The target was a DUF4440 domain-containing protein from Actinomycetes.

Target sequence: MSEPEARAEVERQHRVLEGWLSGSLPRTAFGEFADAHEPEFTLVGADGVVLGREELLAAVERGYGAAPDLRIAVSEVRLVAEAGPVLVVTFLERHEGAGGRARRATAVLVRAPGGGLRWRHLQETWVAGQRWNTA

Starting minibinder: MKKEEKEALKEIKKALKKIKKLLKKYKKYFKENGGKPPPEGGLTEEEVERLEKRYDKLKRKFDNGELRNGNYIVMEYELDSIYSILSELSQ

Folding the sequences together gives this model.
Amino acid sequence: MSEPEARAEVERQHRVLEGWLSGSLPRTAFGEFADAHEPEFTLVGADGVVLGREELLAAVERGYGAAPDLRIAVSEVRLVAEAGPVLVVTFLERHEGAGGRARRATAVLVRAPGGGLRWRHLQETWVAGQRWNTA
Amino acid sequence: MKKEEKEALKEIKKALKKIKKLLKKYKKYFKENGGKPPPEGGLTEEEVERLEKRYDKLKRKFDNGELRNGNYIVMEYELDSIYSILSELSQ
Repeated sequence: MSEPEARAEVERQHRVLEGWLSGSLPRTAFGEFADAHEPEFTLVGADGVVLGREELLAAVERGYGAAPDLRIAVSEVRLVAEAGPVLVVTFLERHEGAGGRARRATAVLVRAPGGGLRWRHLQETWVAGQRWNTA
Repeated sequence: MKKEEKEALKEIKKALKKIKKLLKKYKKYFKENGGKPPPEGGLTEEEVERLEKRYDKLKRKFDNGELRNGNYIVMEYELDSIYSILSELSQ
């Protein structure tokens, strides 16, 4: 089973995202986030909006340093299915702090021919009570 | 506008309203207390001014319709950060 490898990649990706959005990584590090996404990558955000790879990358690139205090904690990583090169994982993504919100996520990861895991699909759901407009 | 984009707009709008209410509470406090920070680890007037500038930038992006290019994803992260800081005082 490949759960420790999947956990490491989920953690790596969120550390890079945190560093990018907080501005703690240099601008030359964008590839560490971008290159992990398969060409056909899709995101279904917690509010149901669907983005492709290029839409996501453009938005994230523009967002460098936008959240200087952002801290992201990933926990509860579980490999729920594996078939050949395809891994399906679930995890909890939490933004730290009193008003920080949490998302549950399911990701489809694919083994790259040269090694490592690439993101094929990500779907997020708000943890109950975390949507702004349902309060 | 797609249905899911309308839902994302509602989320962002609600977050902006909550942040504005917290900023107003701080500004009223400082006006009434000569700029002195709240007791027990409250934000200083300078800290609130910096958060207000970040809020104003996000509000302009929202008003300009910039959600359509995937920007809402990053805006949600920034809004969470601002709200978390303003909310730590339990007011």

All structures and binding effects were computed, not measured.

## Trial 1

The A15N+K18R+E78Q variant had lower estimated affinity than its parent, the starting design. Binder A15 and K18, in helix 1, had rested against target W132. Both replacements lost that contact, and R18 sat near target R101, where like charges may have repelled. Q78, in helix 3, added a hydrogen bond to the target A66 backbone. The parent was kept.

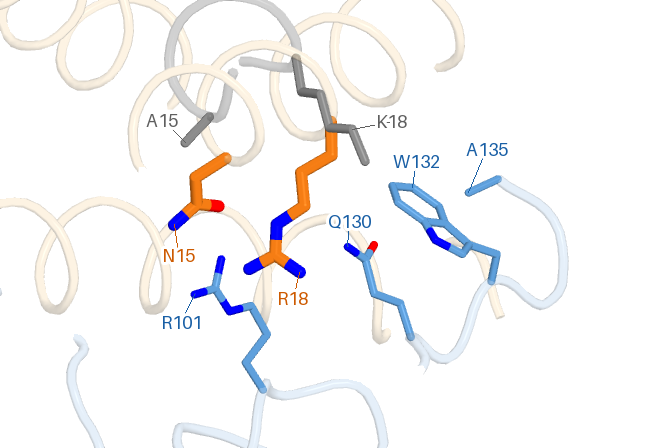
K18R and A15N near target R101 and W132, with old side chains gray, new ones orange and target residues blue. Here and below, any dashes link polar atoms that lie close in one sampled model; a bond that most other predictions lack is treated as absent in the text.

## Trial 2

If tested, E7K+E76Q would be expected to fall behind the parent, which was retained. Binder Q76, in helix 3, traded a salt bridge with target R103 for hydrogen bonds to target D47, R101 and W132. In helix 1, the charge reversal at position 7 removed a salt bridge to target R131, and binder E11 also lost that partner, possibly offsetting the new bonds.

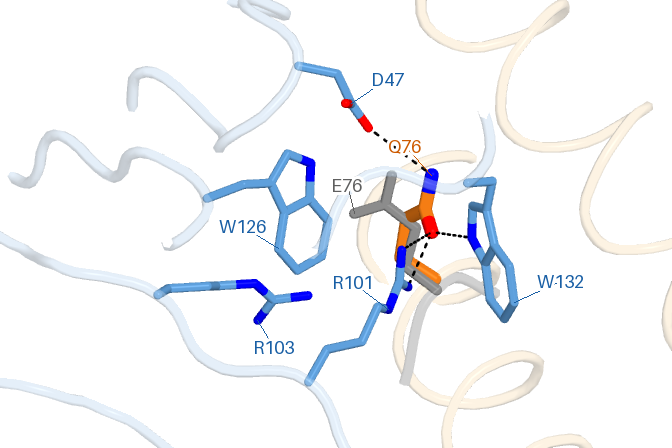
E76Q with target D47, R101, R103, W126 and W132.

## Trial 3

For binding, K18E+E78A was predicted to be detrimental and was dropped. Binder E18 gave up the lysine's contact with target W132, and the short A78 only grazed target A66 and A67. The pose shifted, bringing helix 2 against target P68 and D69 while helix 1 lost contacts.

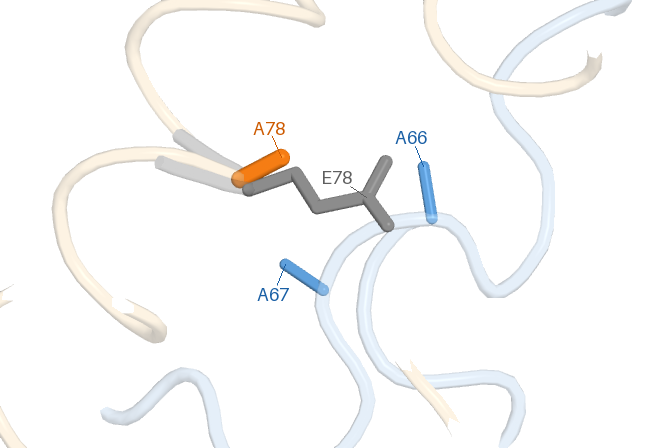
E78A beside target A66 and A67.

## Trial 4

With R54K+E76G+Y77R+Y83F, the binder was predicted to bind far less readily, and the parent stood. No reliable complex emerged. Binder Y77 had occupied a largely hydrophobic pocket lined by target L17, L21, L70 and I72, and hydrogen-bonded to target E93. Losing that ring, or placing helix-weakening glycine beside it, could have been costly.

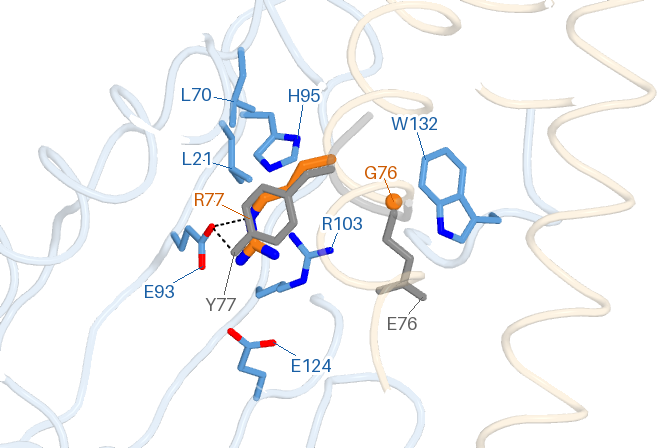
Y77R and E76G with target L21, L70, E93, H95 and R103.

## Trial 5

The K14H+Y83T+S84L substitutions reduced predicted affinity and were discarded. Binder H14 gained a hydrogen bond to target N133, but T83 scarcely reached target W132, which the tyrosine had contacted. L84 lay along the glycine-rich target loop without the serine's hydrogen bonds to the E96 and A98 backbones, suggesting that a small hydroxyl suited this site better.

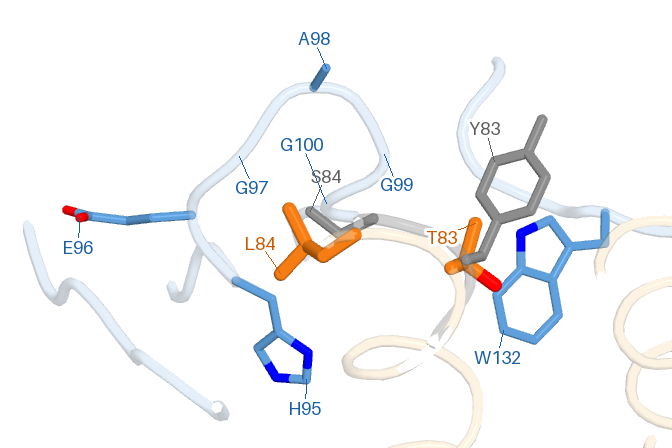
S84L and Y83T with the target loop from E96 to G100 and W132.

## Trial 6

The affinity of K18F+D80Y+S84Y was estimated to be far below the parent's, and the variant was rejected. Its placement was uncertain. Binder D80 had formed a salt bridge with target R101 and a hydrogen bond with target H95. Bulky rings there and at position 84 plausibly disrupted this close polar fit.

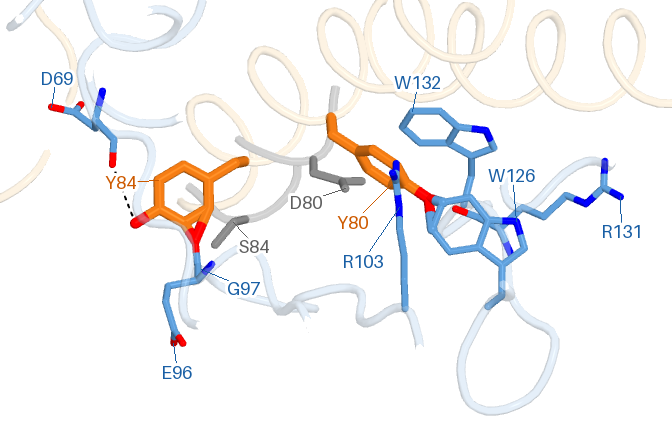
S84Y and D80Y with target D69, E96, G97, R103 and W132.

## Trial 7

In a test, E4P+E5G+S84K would be expected to trail far behind the parent, which remained. No dependable pose was obtained. Binder E4 had touched target G48 and V49. Proline and glycine may have loosened the start of helix 1, while lysine removed the hydroxyl at position 84.

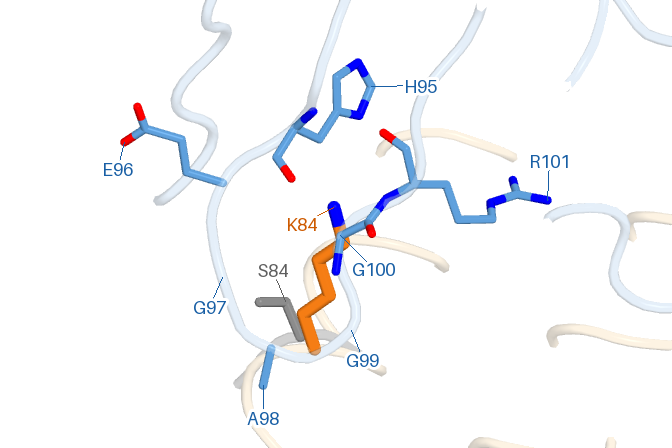
S84K, overlaid on the parent's pose, with target H95 through R101.

## Trial 8

E5R+E11Q+R54V was computed to be strongly detrimental to binding and was set aside. The complex could not be modelled with confidence. The edits removed the charges behind salt bridges from binder E11 to target R101 and R131, and from binder R54 to target D69, although their separate effects were unresolved.

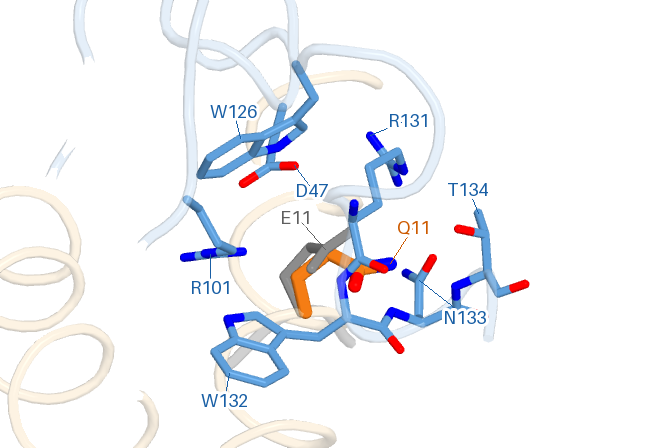
E11Q, overlaid on the parent's pose, with target D47, R101, R131 and W132.

## Trial 9

Carrying E76Q+Y77R, the binder was predicted to engage the target far less readily, so the parent was kept. No trustworthy pose resulted. E76Q had still allowed a defined complex in trial 2, which implicated the loss of the binder Y77 ring from the hydrophobic pocket in this background.

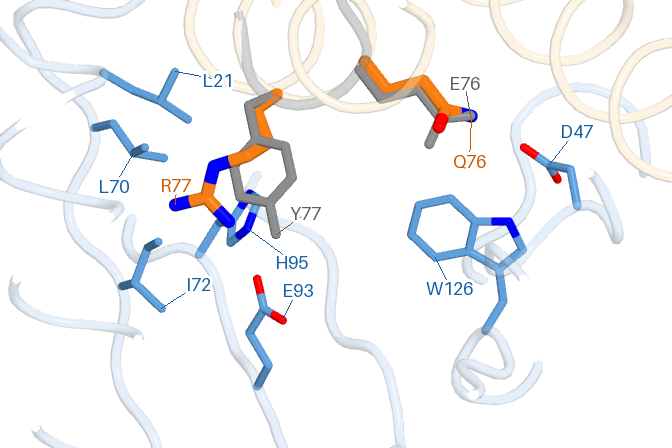
Y77R and E76Q, overlaid on the parent's pose, with target L21, D47, L70, I72 and E93.

## Trial 10

The E4D+A8F+V74I substitutions sharply reduced predicted affinity and were not kept. Binder D4 only brushed the target, F8 pressed against target D47 and V49, and the binder E7 salt bridge to target R131 disappeared. I74, in helix 3, retained the valine's contacts with target L21, A59 and V60. Crowding at position 8 was possible, but the contacts did not explain so large a loss.

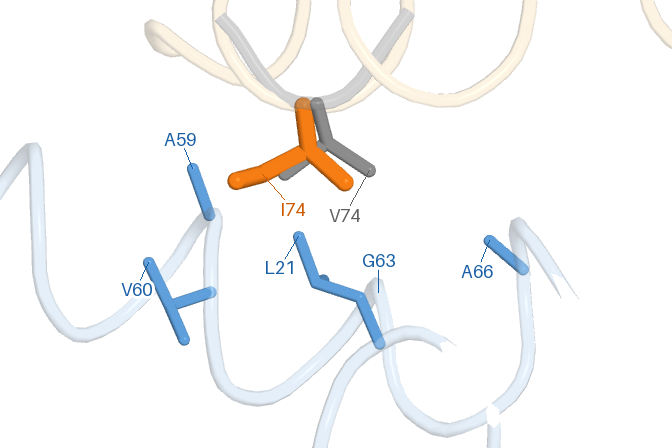
V74I with target L21, A59 and V60.

## Trial 11

The E7L+N69L+N71F+E78A variant's estimated affinity was close to that of the parent, which stayed in place. Binder loop residue F71 replaced a hydrogen bond to target R62 with packing against target A59, R62 and G63, while L69 remained marginal and A78 still touched target A66. Salt bridges to target R131 and R103 were lost, and one formed between binder R50 and target D69. Gains and losses may have cancelled.

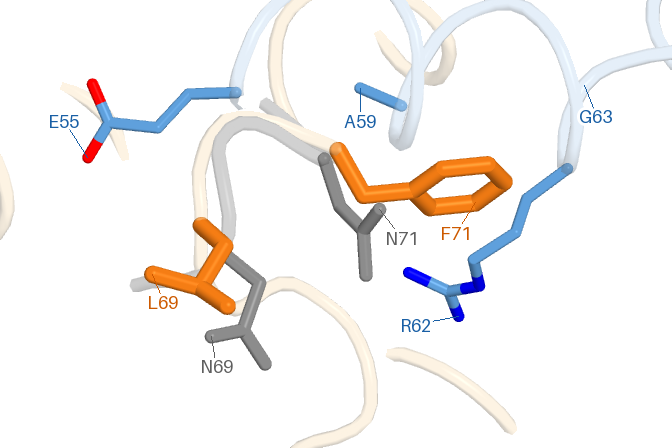
N71F and N69L with target E55, A59, R62 and G63.

## Trial 12

If tested, K18E+I73F+M75E+Y77R would be expected to come out ahead, and it became the parent. At the start of helix 3, binder I73 had touched target L51, whereas F73 reached target L17, L43, L56 and V60. Binder R77 formed salt bridges with target E93 and E124, despite the nearby positive target R103. E18 moved from target W132 to N133, and E75 made no lasting contact.

Y77R had accompanied large predicted losses in trials 4 and 9. Here F73 may have supplied the hydrophobic anchoring that the tyrosine had provided, letting arginine exploit the pocket's acidic residues. No variant isolated this pairing.

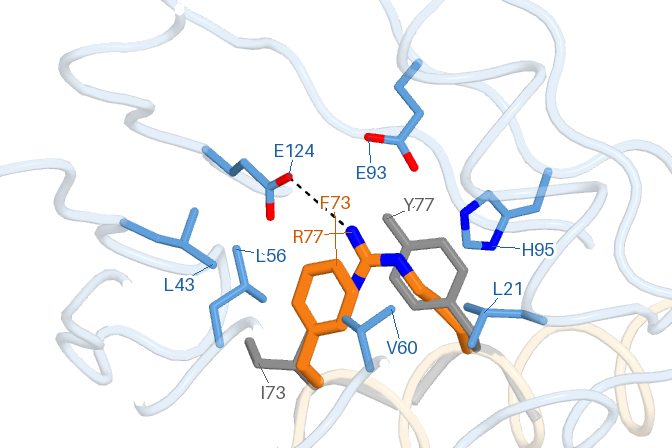
Y77R and I73F with target L21, L43, L56, V60, E93 and E124.

## Trial 13

For binding, K14E+E76Q+I85P was predicted to be beneficial and was carried forward. Binder E76 had lain against the like-charged target D47. Neutral Q76 instead hydrogen-bonded to target R101 and touched target W126. E14 and P85 lost their predecessors' contacts, with target W132 and T134 and with target D69, respectively. Relief of repulsion was a plausible contributor, though trials 2 and 9 showed that E76Q was not sufficient in every background.

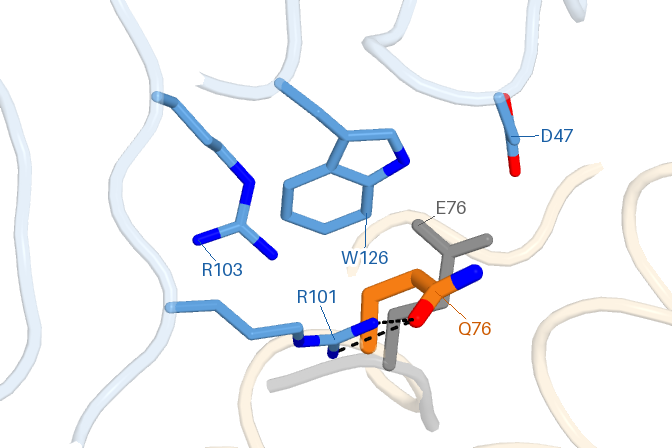
E76Q with target D47, R101, R103 and W126.

## Trial 14

With E18K+Q76E+R77Y+Y83F, the binder was modelled as binding far less readily, and the parent was retained. Binder Y77 refilled the hydrophobic pocket but gave up the salt bridges to target E93 and E124, and E76 again placed a negative charge near target D47. K18 and F83 both contacted target W132. With F73 present, charge matching apparently mattered more than additional packing.

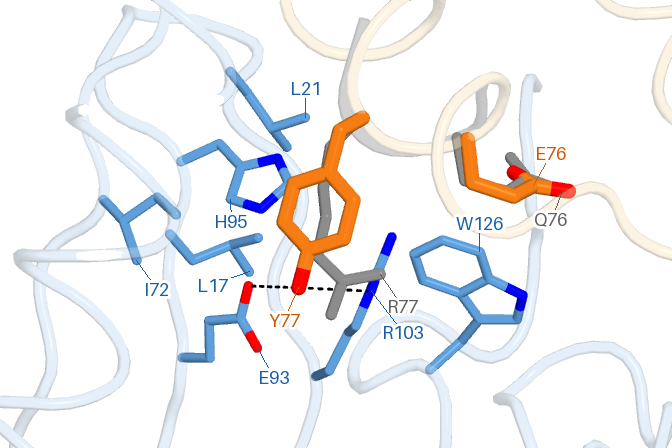
R77Y and Q76E with target L17, L21, I72, E93, R103 and W126.

## Trial 15

The A8R+E88P substitutions greatly reduced predicted affinity and were dropped. Binder R8 touched target D47 and V49 without forming a salt bridge, while binder E11 lost its packing against D47. P88 removed a hydrogen bond to the target A98 backbone and may have distorted the end of helix 3. As in trial 10, a large residue at position 8 accompanied a large loss.

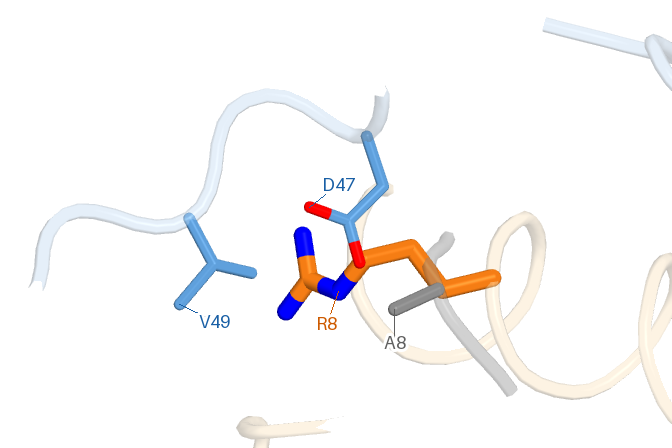
A8R beside target D47 and V49.

## Trial 16

The estimated affinity of E11L+R54H was higher than the parent's, and the variant replaced it. Binder L11 lost a hydrogen bond to target W126 but stayed against target D47, now without a negative charge, which may have helped. In helix 2, H54 exchanged the arginine's salt bridge with target D69 for a hydrogen bond to the target A66 backbone. Neither edit could be credited alone.

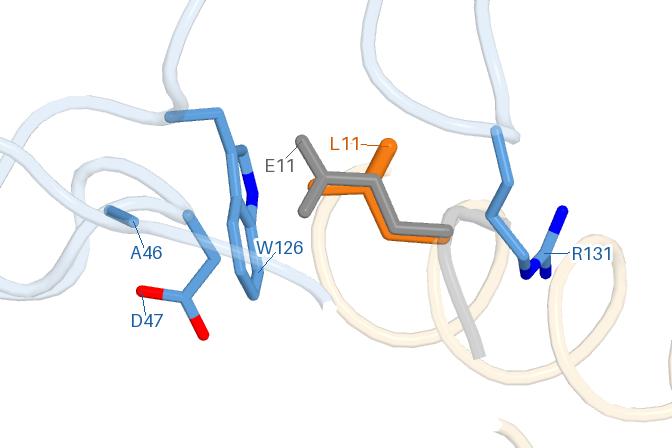
E11L with target A46, D47, W126 and R131.

## Trial 17

In a test, R77F+S81Q would be expected to finish far behind the parent, which was kept. No credible pose was found. Phenylalanine could not replace binder R77's salt bridges to target E93 and E124, and glutamine may have been too large where binder S81 had fitted against target D69 and L70.

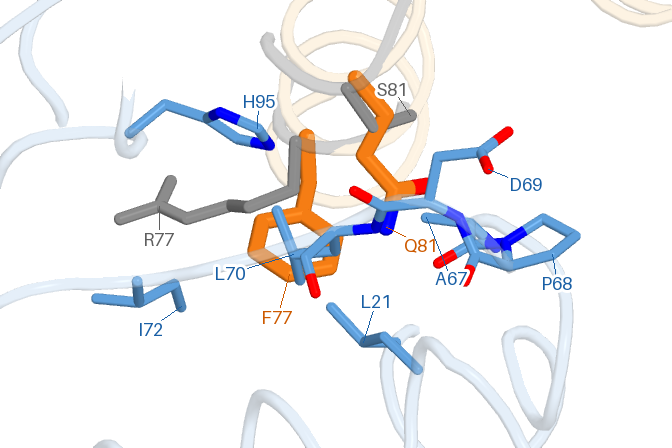
R77F and S81Q, overlaid on the parent's pose, with target L21, D69, L70, I72 and H95.

## Final design and target preferences

The best design came from trial 16 and carried E11L+K14E+K18E+R54H+I73F+M75E+E76Q+Y77R+I85P. It had a confidently modelled interface and was predicted to bind far better than the starting design.

Final sequence: MKKEEKEALKLIKEALKEIKKLLKKYKKYFKENGGKPPPEGGLTEEEVERLEKHYDKLKRKFDNGELRNGNYFVEQRELDSIYSPLSELSQ

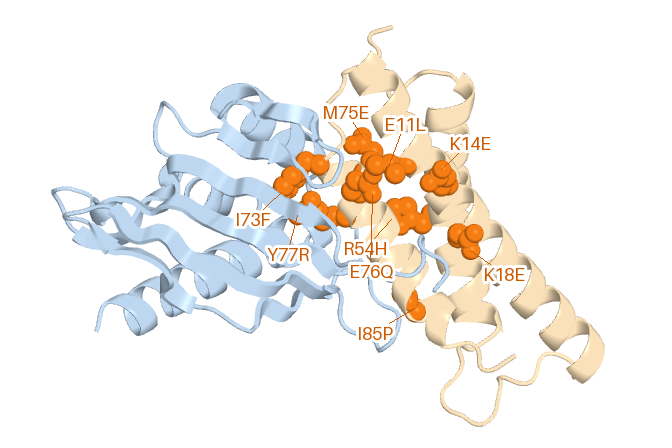
The final complex, with the target pale blue, the binder pale orange and side chains that differ from the start as orange spheres.

The predictions favored an interface carried by binder helix 3, although every trial combined edits, so single-position preferences remained inferences. Aromatic F73 and compact V74 covered the hydrophobic target surface around L17, L21, L43, L56 and V60. Alongside them, the models preferred arginine at position 77, paired with target E93 and E124, and neutral, hydrogen-bonding glutamine at 76. Binder D80 supplied a negative charge for target R101 and R103. Small serines at 81 and 84 fitted the target loops, Y83 met target W132, and E88 bonded to the target A98 backbone. In support, small A8 and uncharged L11 lay against target D47, while binder R50 and H54 engaged target D69 and A66.

The predictions argued against bulky residues at binder positions 8, 80, 81 and 84, and against acidic side chains next to target D47. They also disfavored arginine at 77 without the aromatic anchor at 73, and an aromatic ring at 77 once that anchor was in place.